# Refining a nanobody against an HTH cro/C1-type protein

The target was an HTH cro/C1-type domain-containing protein from Bacteroidota.

Target sequence: MKSFGQQIKELREKEQWTQRRLANALDVDVAVLSRIENENRFPKKRVGDIIRVVSNLFDTPESYLKLTYLSDEIASILETEEDYQEILKVTEAKVHYGREKKSVQSKLNFENESD

Starting nanobody, numbered sequentially rather than by an antibody scheme: EVQLVESGGGLVQAGGSLRLSCAASGFAVSSGIMYWYRQAPGKEREWVAAINRNGTTFYADSVKGRFTISRDNSKNTVYLQMNSLKPEDTAVYYCNVKLKLSGVDGGRYWGQGTQVTVSS

Computed backbone of the complex, before any changes:
Amino acid sequence: MKSFGQQIKELREKEQWTQRRLANALDVDVAVLSRIENENRFPKKRVGDIIRVVSNLFDTPESYLKLTYLSDEIASILETEEDYQEILKVTEAKVHYGREKKSVQSKLNFENESD
Amino acid sequence: EVQLVESGGGLVQAGGSLRLSCAASGFAVSSGIMYWYRQAPGKEREWVAAINRNGTTFYADSVKGRFTISRDNSKNTVYLQMNSLKPEDTAVYYCNVKLKLSGVDGGRYWGQGTQVTVSS
């Protein structure tokens, strides 16, 4: 299964972009991009922006990229836990409960936006 | 005016197949990334599949191998072929487009949705 960083690297290489070119487009230095691609290590505050830019540059759905990123983060947290399956079950219930409270407002369904 | 109209939904038994259509007007389906999303009762919308401008397809893991997105540029229509349907596929299915450089307000446009119900 490909990490989010590996996915970015493959998109870049398919278009024959250098790391320097993508680093400039993401507004990060080349060392930061190298860590993103090869170590799956991200400036966390920039991930939303990085997903948006990569999506636009390589014509790749943001939903697809976001799924990969979030699953990597969750797996990283859980990979050393013996009870990770139970943790996932409880986590899903917590997410579902939180979404039920928010769905009463209806705001989230169509406020993601024309950006 | 950008419009998207979904069709092809209905009631089907588990293991069955349906083909959804998304007829577009006001833009060419090849000019943006076309998406399918779905929303089950009481749940938030979730992404299902996408096709980009050059025809490359993308799928959520929950549907990969069972669903196929395709496009017919001459009919300005995007399709979702759904095979091996499961009760958990029951939802309203929406198509959506994200336009990059649009003269039409820009951004993301949604259809009205089509109901798919998979009975066990």

All structures and outcomes here were computed by a structure prediction model, and real binding may differ.

## The CDR2 and CDR3 loops

Step 1 made N54L/Y59W/R108K, two substitutions in CDR2 and one in CDR3. The starting nanobody had no reliable placement on the target, so the old residues had no assignable contacts. The set was expected to hurt. The variant's position was also uncertain, leaving no structural explanation.

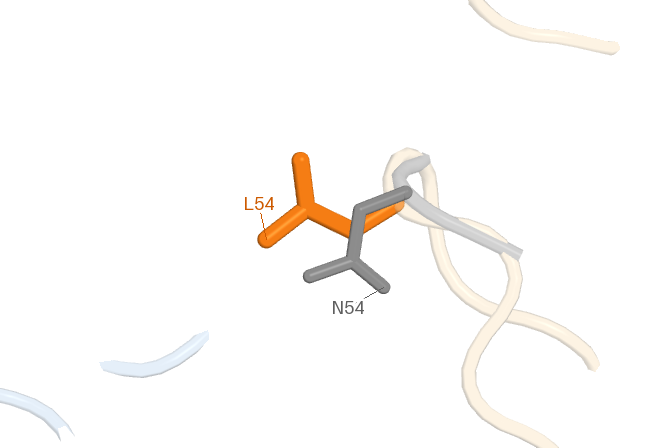
N54L, with no target residue near enough to draw; close-ups show old side chains in gray, new ones in orange and target residues in blue. Dashes in these pictures mark polar contacts in a single prediction; only those that persist from model to model count as bonds in the text.

Step 2 applied N54G/V104I, in CDR2 and CDR3, to the same starting sequence. This pair was expected to help, and the variant became the parent for further substitutions. A defined complex emerged, with the Gly54 backbone hydrogen-bonded to target Asp59, while Ile104 made no consistent contact. Glycine's flexibility may have let CDR2 approach the target, although neither substitution was tested alone.

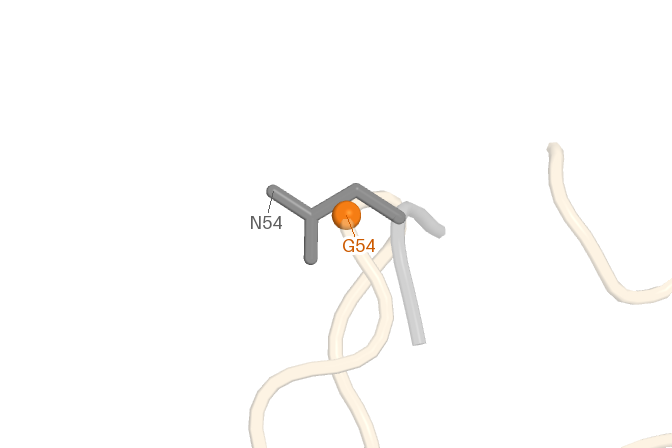
N54G, with no target residue within drawing distance.

## The surface facing the target's Asp59 loop

Step 3, T56D/F58Y, altered two CDR2 residues. Thr56 had no regular partner, whereas Phe58 lay against target Thr60, Pro61 and Tyr64. Little difference was expected, and the parent was retained. Asp56 stayed free and Tyr58 covered the same patch, suggesting that either aromatic ring could fit there.

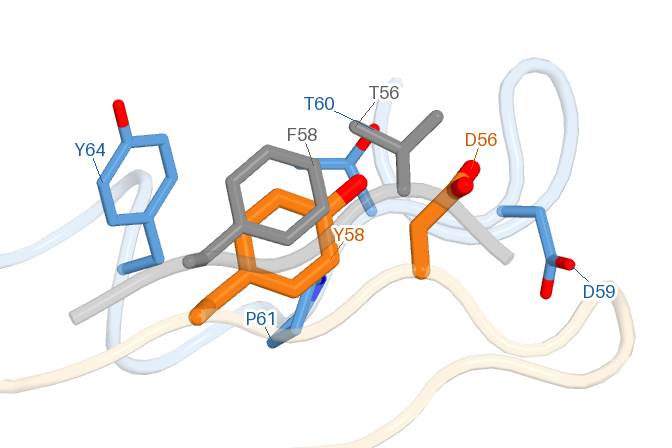
T56D/F58Y with target Asp59, Thr60, Pro61 and Tyr64.

In step 4, N52Y/F58Y paired that ring substitution with replacement of CDR2 Asn52, which rested on target Asp59 and hydrogen-bonded to its backbone. The combination was expected to hurt badly, and the nanobody could no longer be placed reliably. Since Tyr58 had been tolerated, the likelier cause was a bulky ring replacing the small amide at position 52.

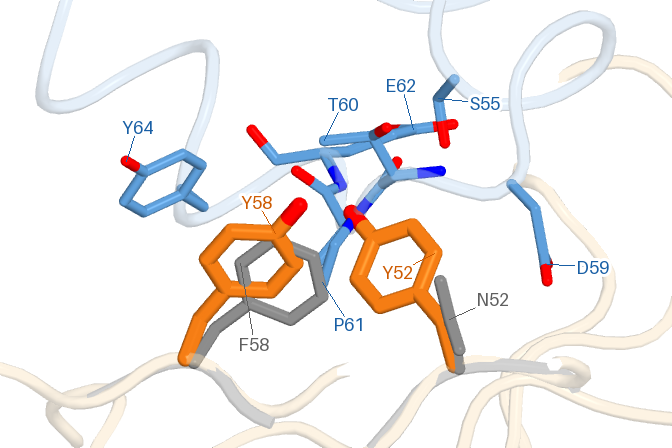
N52Y/F58Y overlaid on the parent's pose, near target Asp59, Pro61 and Tyr64.

Step 5 introduced I33H/A50F. Ile33 in CDR1 lay across target Asp59, Thr60 and Pro61, and Ala50 in CDR2 met the same proline. These substitutions were expected to hurt severely. No dependable complex remained, perhaps because phenylalanine crowded the proline or histidine was a poor substitute for an aliphatic surface.

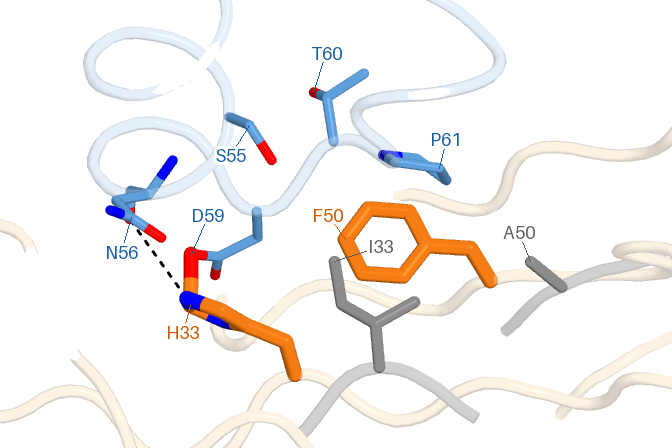
I33H/A50F beside target Asp59, Thr60 and Pro61.

Step 6, I33T/R108E, changed the same isoleucine along with CDR3 Arg108, which grazed target Glu62. The pair was expected to hurt, and it left the binding mode uncertain. Threonine offered less nonpolar surface and glutamate might have repelled target Glu62, so either could have been responsible.

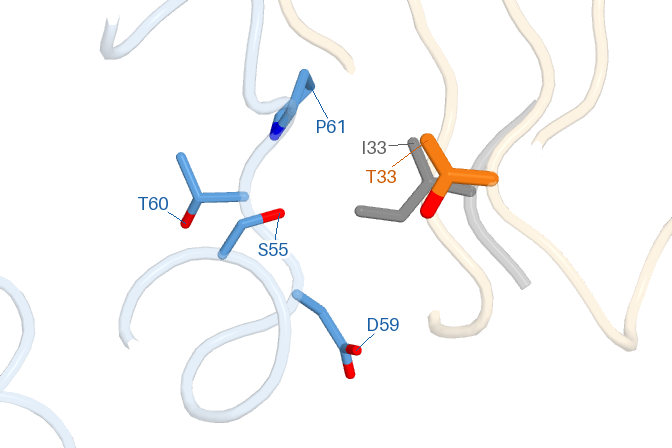
I33T with target Ser55, Asp59, Thr60 and Pro61.

Step 7 tested N52G/F58L, replacing the amide bonded to target Asp59 and the ring beside target Pro61 and Tyr64. It was expected to hurt. No trustworthy contacts could be assigned, but glycine could not have supplied the side-chain hydrogen bond, and leucine lacked a flat packing face.

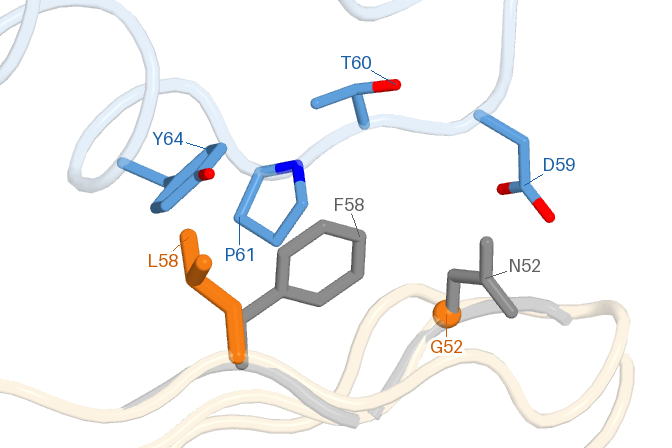
N52G/F58L superimposed on the parent's pose, with target Asp59, Thr60, Pro61 and Tyr64.

Step 8 altered those same contacts with N52D/F58M. This version was expected to hurt greatly, and it gave no settled complex. Aspartate resembles asparagine in shape, but its charged side chain cannot donate a hydrogen bond and may have been repelled by target Asp59. Loss of the aromatic ring could also have contributed.

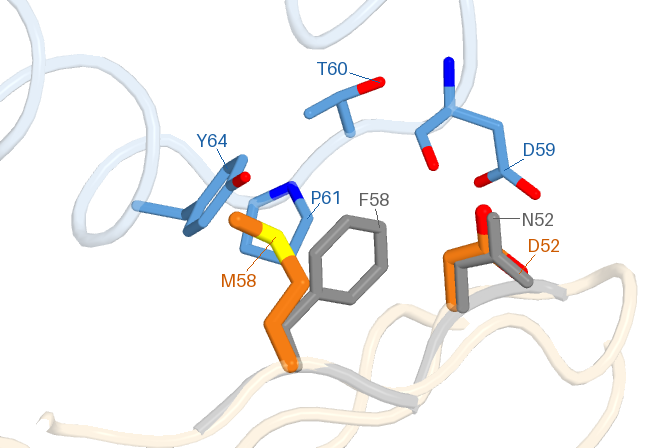
N52D/F58M placed on the parent's pose, with target Asp59, Thr60, Pro61 and Tyr64.

## CDR3 and the neighboring loops

Step 9 made K98R/L101T/G103P in CDR3. Lys98 formed a salt bridge with target Glu62, while Leu101 and Gly103 had no lasting contacts. The trio was expected to help and was carried forward.

In a shifted pose, Arg98 kept the salt bridge and also lay against target Arg52, despite their like charges. Thr101 met target Asn56, and Pro103 brushed target Arg52. Binder Arg53 gained hydrogen bonds to target Asn56, while binder Phe58 lost touch with target Thr60. Closer engagement of the target helix bearing Asn56 plausibly explained the gain, though no single substitution could be credited.

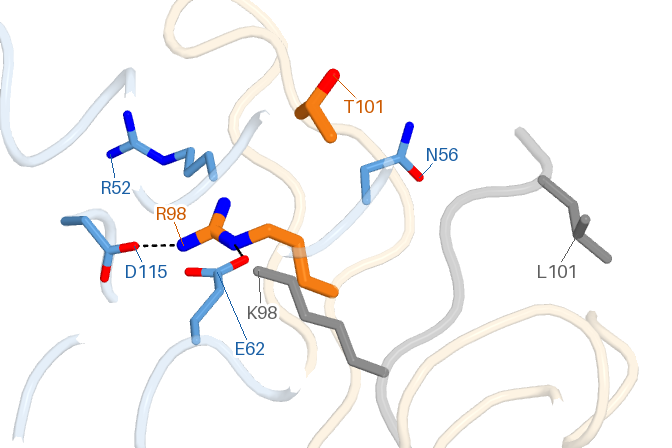
K98R/L101T with target Arg52, Asn56, Glu62 and Asp115.

Step 10 was G106S/R108H, also in CDR3. Gly106 had no stable partner, and Arg108 now formed a salt bridge with target Glu62. The change was expected to hurt considerably. Ser106 hydrogen-bonded to target Asn56, but His108 held no contact and the nanobody moved. Binder Arg98 gained bonds to target Ser55, and binder Asp105 paired with target Arg52. These gains apparently did not offset the lost salt bridge and the broken hydrogen bonds from binder Tyr35 and Arg53 to target Glu62 and Asn56, respectively.

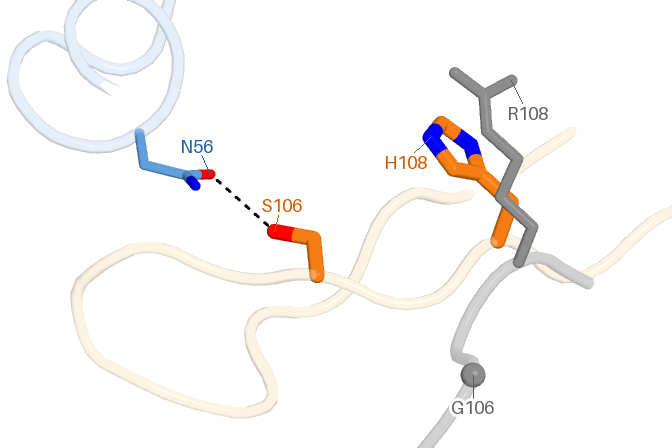
G106S/R108H near target Asn56, with the parent laid onto the new pose.

Step 11, I33V/N52R, shortened the CDR1 side chain lying across the target loop and replaced the CDR2 amide bonded to target Asp59. Together they were expected to hurt sharply, and the placement became unreliable. Although arginine complemented the nearby aspartate in charge, it may have been too long for the site. Valine may also have weakened the packing.

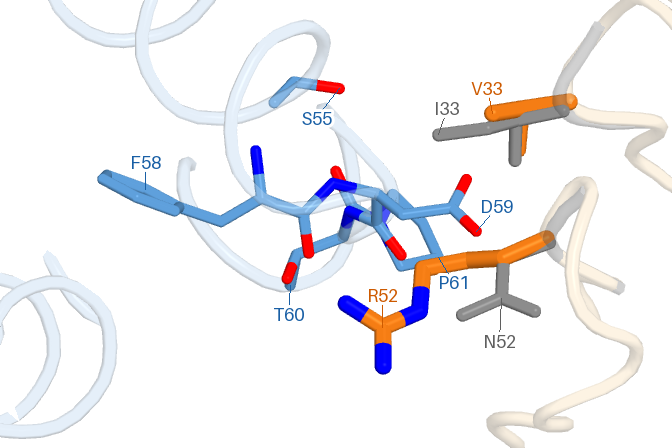
I33V/N52R overlaid on the parent's pose, near target Asp59, Thr60 and Pro61.

Step 12 introduced R98A/G107V in CDR3. Arg98 contacted both Glu62 and Arg52 of the target, whereas Gly107 had no persistent contact. The pair was expected to help, and this variant became the parent.

Neither new residue engaged the target steadily, but the pose moved. Binder Lys100 settled against target Asn56, Ile104 reached target Val53, and Asp105 formed a salt bridge with target Arg52. Binder Arg53 lost its hydrogen bonds to target Asn56, and Thr101 its packing there. Removing a positive charge near target Arg52, or stiffening the loop with valine, may have allowed this rearrangement.

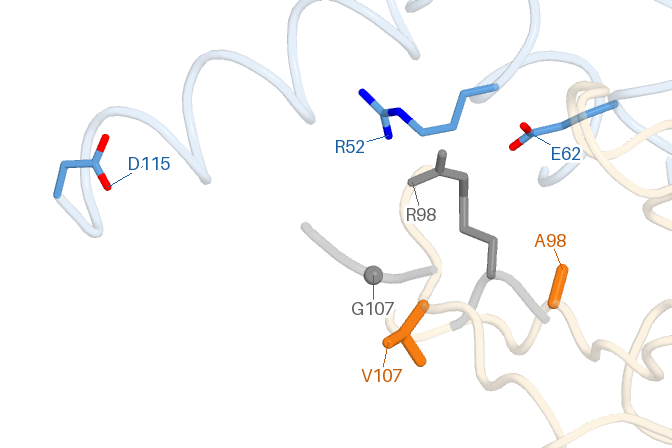
R98A/G107V with target Arg52, Glu62 and Asp115.

## Contacts with target Asp59 and Glu62

Step 13 combined N52D/R53G/R108P. Binder Asn52 bonded to the backbone of target Asp59, and binder Arg53 held that aspartate through packing, a backbone hydrogen bond and a salt bridge. Arg108 paired with target Glu62. The set was expected to hurt heavily, and no credible complex remained. Removing two positive charges and adding a negative one probably suited this acidic surface poorly, and proline may have distorted CDR3.

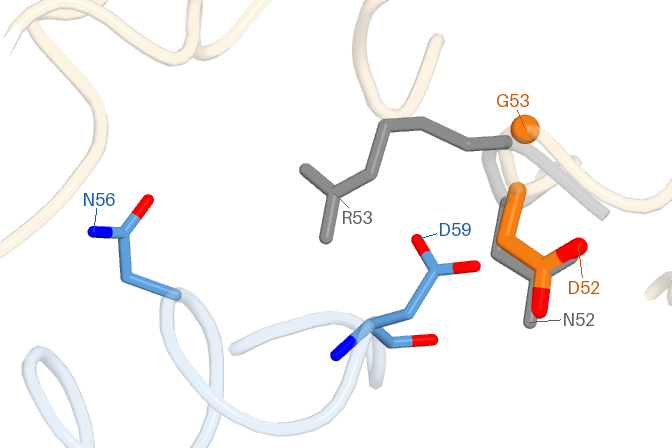
N52D/R53G superimposed on the parent's pose, beside target Asn56 and Asp59.

In step 14, R53I/S102G replaced the arginine paired with target Asp59 and a CDR3 serine that skimmed target Asn56. The expected effect was about neutral, so the parent stayed. Ile53 preserved the packing and backbone hydrogen bond, and Gly102 kept the glancing contact. The salt bridge from binder position 53 therefore appeared dispensable.

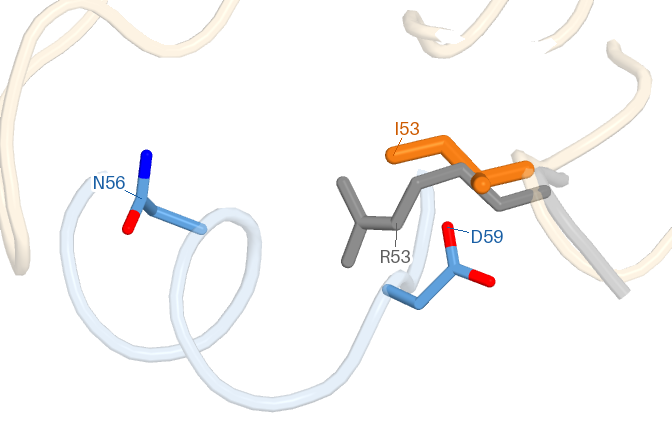
R53I with target Asn56 and Asp59.

## The target's Asn56 helix and adjoining loop

Step 15 made F58A/I104L/D105H. Binder Phe58 rested on target Pro61 and Tyr64, and Ile104 on target Val53 and Leu57. Asp105 paired with target Arg52 and bonded through its backbone to target Asn56. The three were expected to hurt markedly. The pose became uncertain, possibly through some combination of a missing ring, a reshaped hydrophobic contact and a lost charge pair.

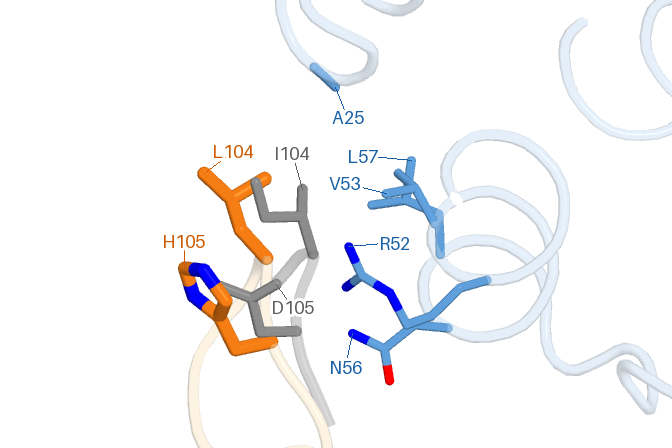
I104L/D105H laid onto the parent's pose, with target Arg52, Val53, Asn56 and Leu57.

Step 16 applied G106S/R108H to the current parent, in which Gly106 lightly touched target Asn56 and Arg108 formed a salt bridge with target Glu62. This time the pair was expected to help, and both substitutions were kept. Ser106 hydrogen-bonded to target Asn56 as the Asp105 backbone released it, and His108 only grazed target Glu62. Unlike in step 10, the pose held and binder Tyr35 kept its hydrogen bond. The intervening R98A/G107V had probably positioned CDR3 to accept the same chemistry.

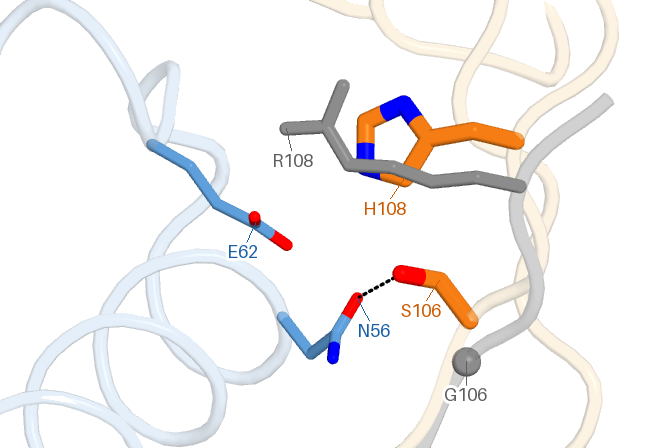
G106S/R108H with target Asn56 and Glu62.

Step 17, I33V/S106R, changed the isoleucine spanning target Asp59 to Pro61 and the serine bonded to target Asn56. It was expected to hurt substantially. Arg106 still bonded to that asparagine, but Val33 retained only a faint contact with target Asp59. The nanobody shifted, breaking the hydrogen bonds from Tyr35 to target Glu62 and from Gly54 to target Asp59. Poorer packing by valine would also fit step 11, although the bulky arginine could have driven the movement.

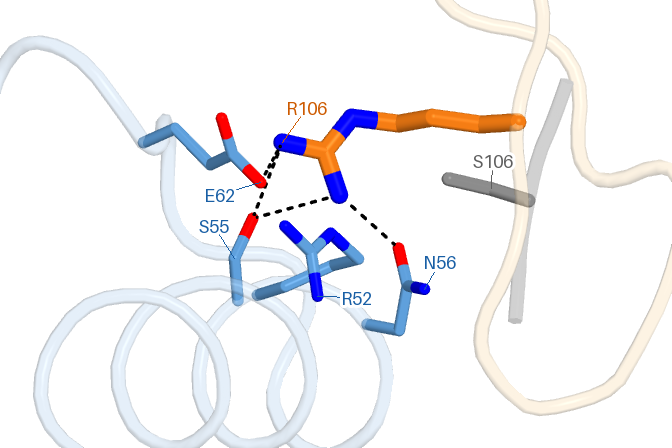
S106R among target Arg52, Ser55, Asn56 and Glu62.

Step 18 tested G54P/P103K. The Gly54 backbone bonded to target Asp59, while Pro103 brushed target Asn56 and Leu57. These substitutions were expected to hurt a great deal. Pro54, which had no backbone amide hydrogen to donate, lost the bond. The backbones of binder Ser102, Lys103 and Asp105 gained bonds to target Asn56, but Ile104 lost its own. Asp105 also lost its salt bridge, and Ile33 its packing against target Thr60. The new bonds seemingly could not compensate for disruption at both the loop and the helix.

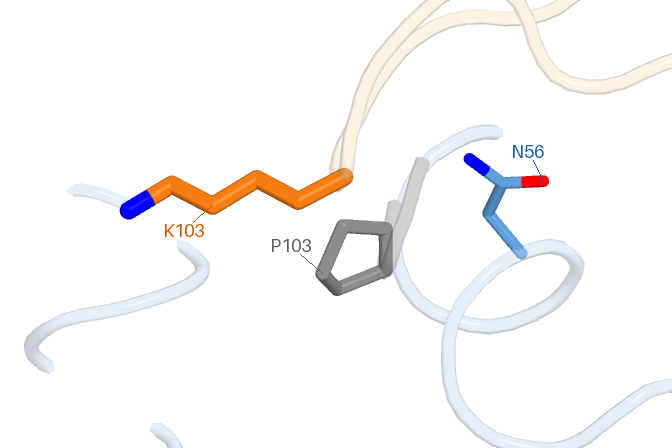
P103K beside target Asn56.

Step 19 introduced F58M/H108M. Binder Phe58 covered target Thr60, Pro61 and Tyr64, whereas His108 scarcely reached target Glu62. The pair was expected to hurt strongly, and no reliable placement survived. Given how little the histidine touched, loss of the aromatic ring was the more probable cause.

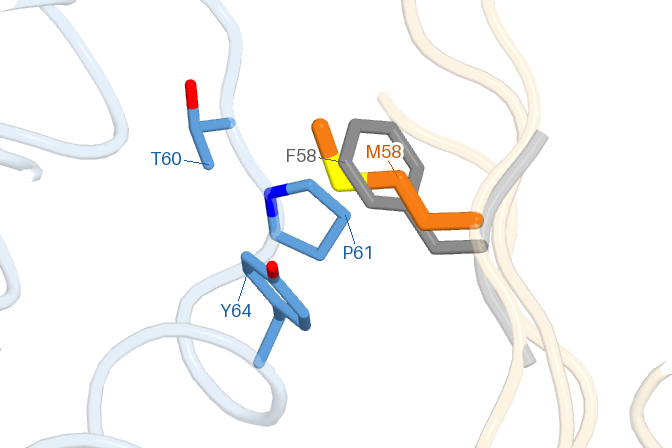
F58M with target Thr60, Pro61 and Tyr64.

## The whole interface

The best design came from step 16 and carried N54G/K98A/L101T/G103P/V104I/G106S/G107V/R108H. Together these substitutions were expected to help greatly relative to the start, and the interface was predicted with confidence.

Final sequence: EVQLVESGGGLVQAGGSLRLSCAASGFAVSSGIMYWYRQAPGKEREWVAAINRGGTTFYADSVKGRFTISRDNSKNTVYLQMNSLKPEDTAVYYCNVALKTSPIDSVHYWGQGTQVTVSS

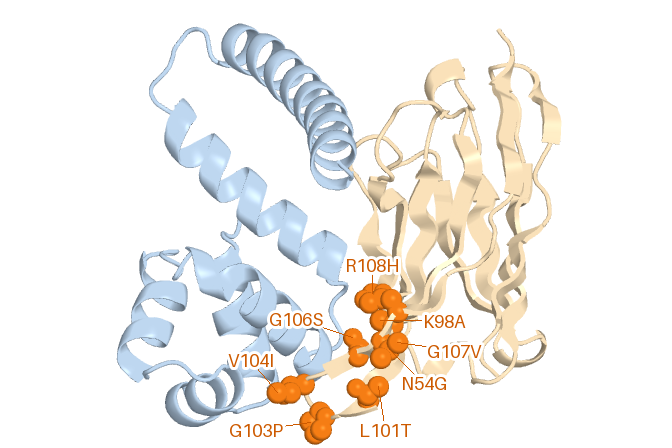
The final complex, with the target pale blue, the binder pale orange and side chains that differ from the start as orange spheres.

The predictions favored a close fit around the target loop from Asp59 to Pro61. On the binder, this meant an aliphatic Ile33, a small Ala50, a neutral amide at Asn52 and an aromatic ring at position 58. The backbones of binder residues 53 and 54 bonded to target Asp59, with arginine or isoleucine accepted at 53 and glycine favored at 54. Binder Tyr35 bonded to the backbone of target Glu62. In the framework, Tyr37 bonded to target Ser63, Trp47 lay against target Ser63 and Tyr64, and Glu44 met target Arg99. None of these last four binder positions was varied.

Along the target helix, the favored CDR3 offered hydrophobic Ile104 to target Val53 and Leu57, acidic Asp105 to target Arg52, and hydrogen bonds from Lys100 and Ser106 to target Asn56. The Ser106 and His108 pair was favored only once Ala98 and Val107 were present.

The predictions disfavored variants that replaced binder Ile33 or Asn52, enlarged Ala50, put proline at 54 or removed the ring at 58. Each of those substitutions came with others, so their individual costs remained inferences.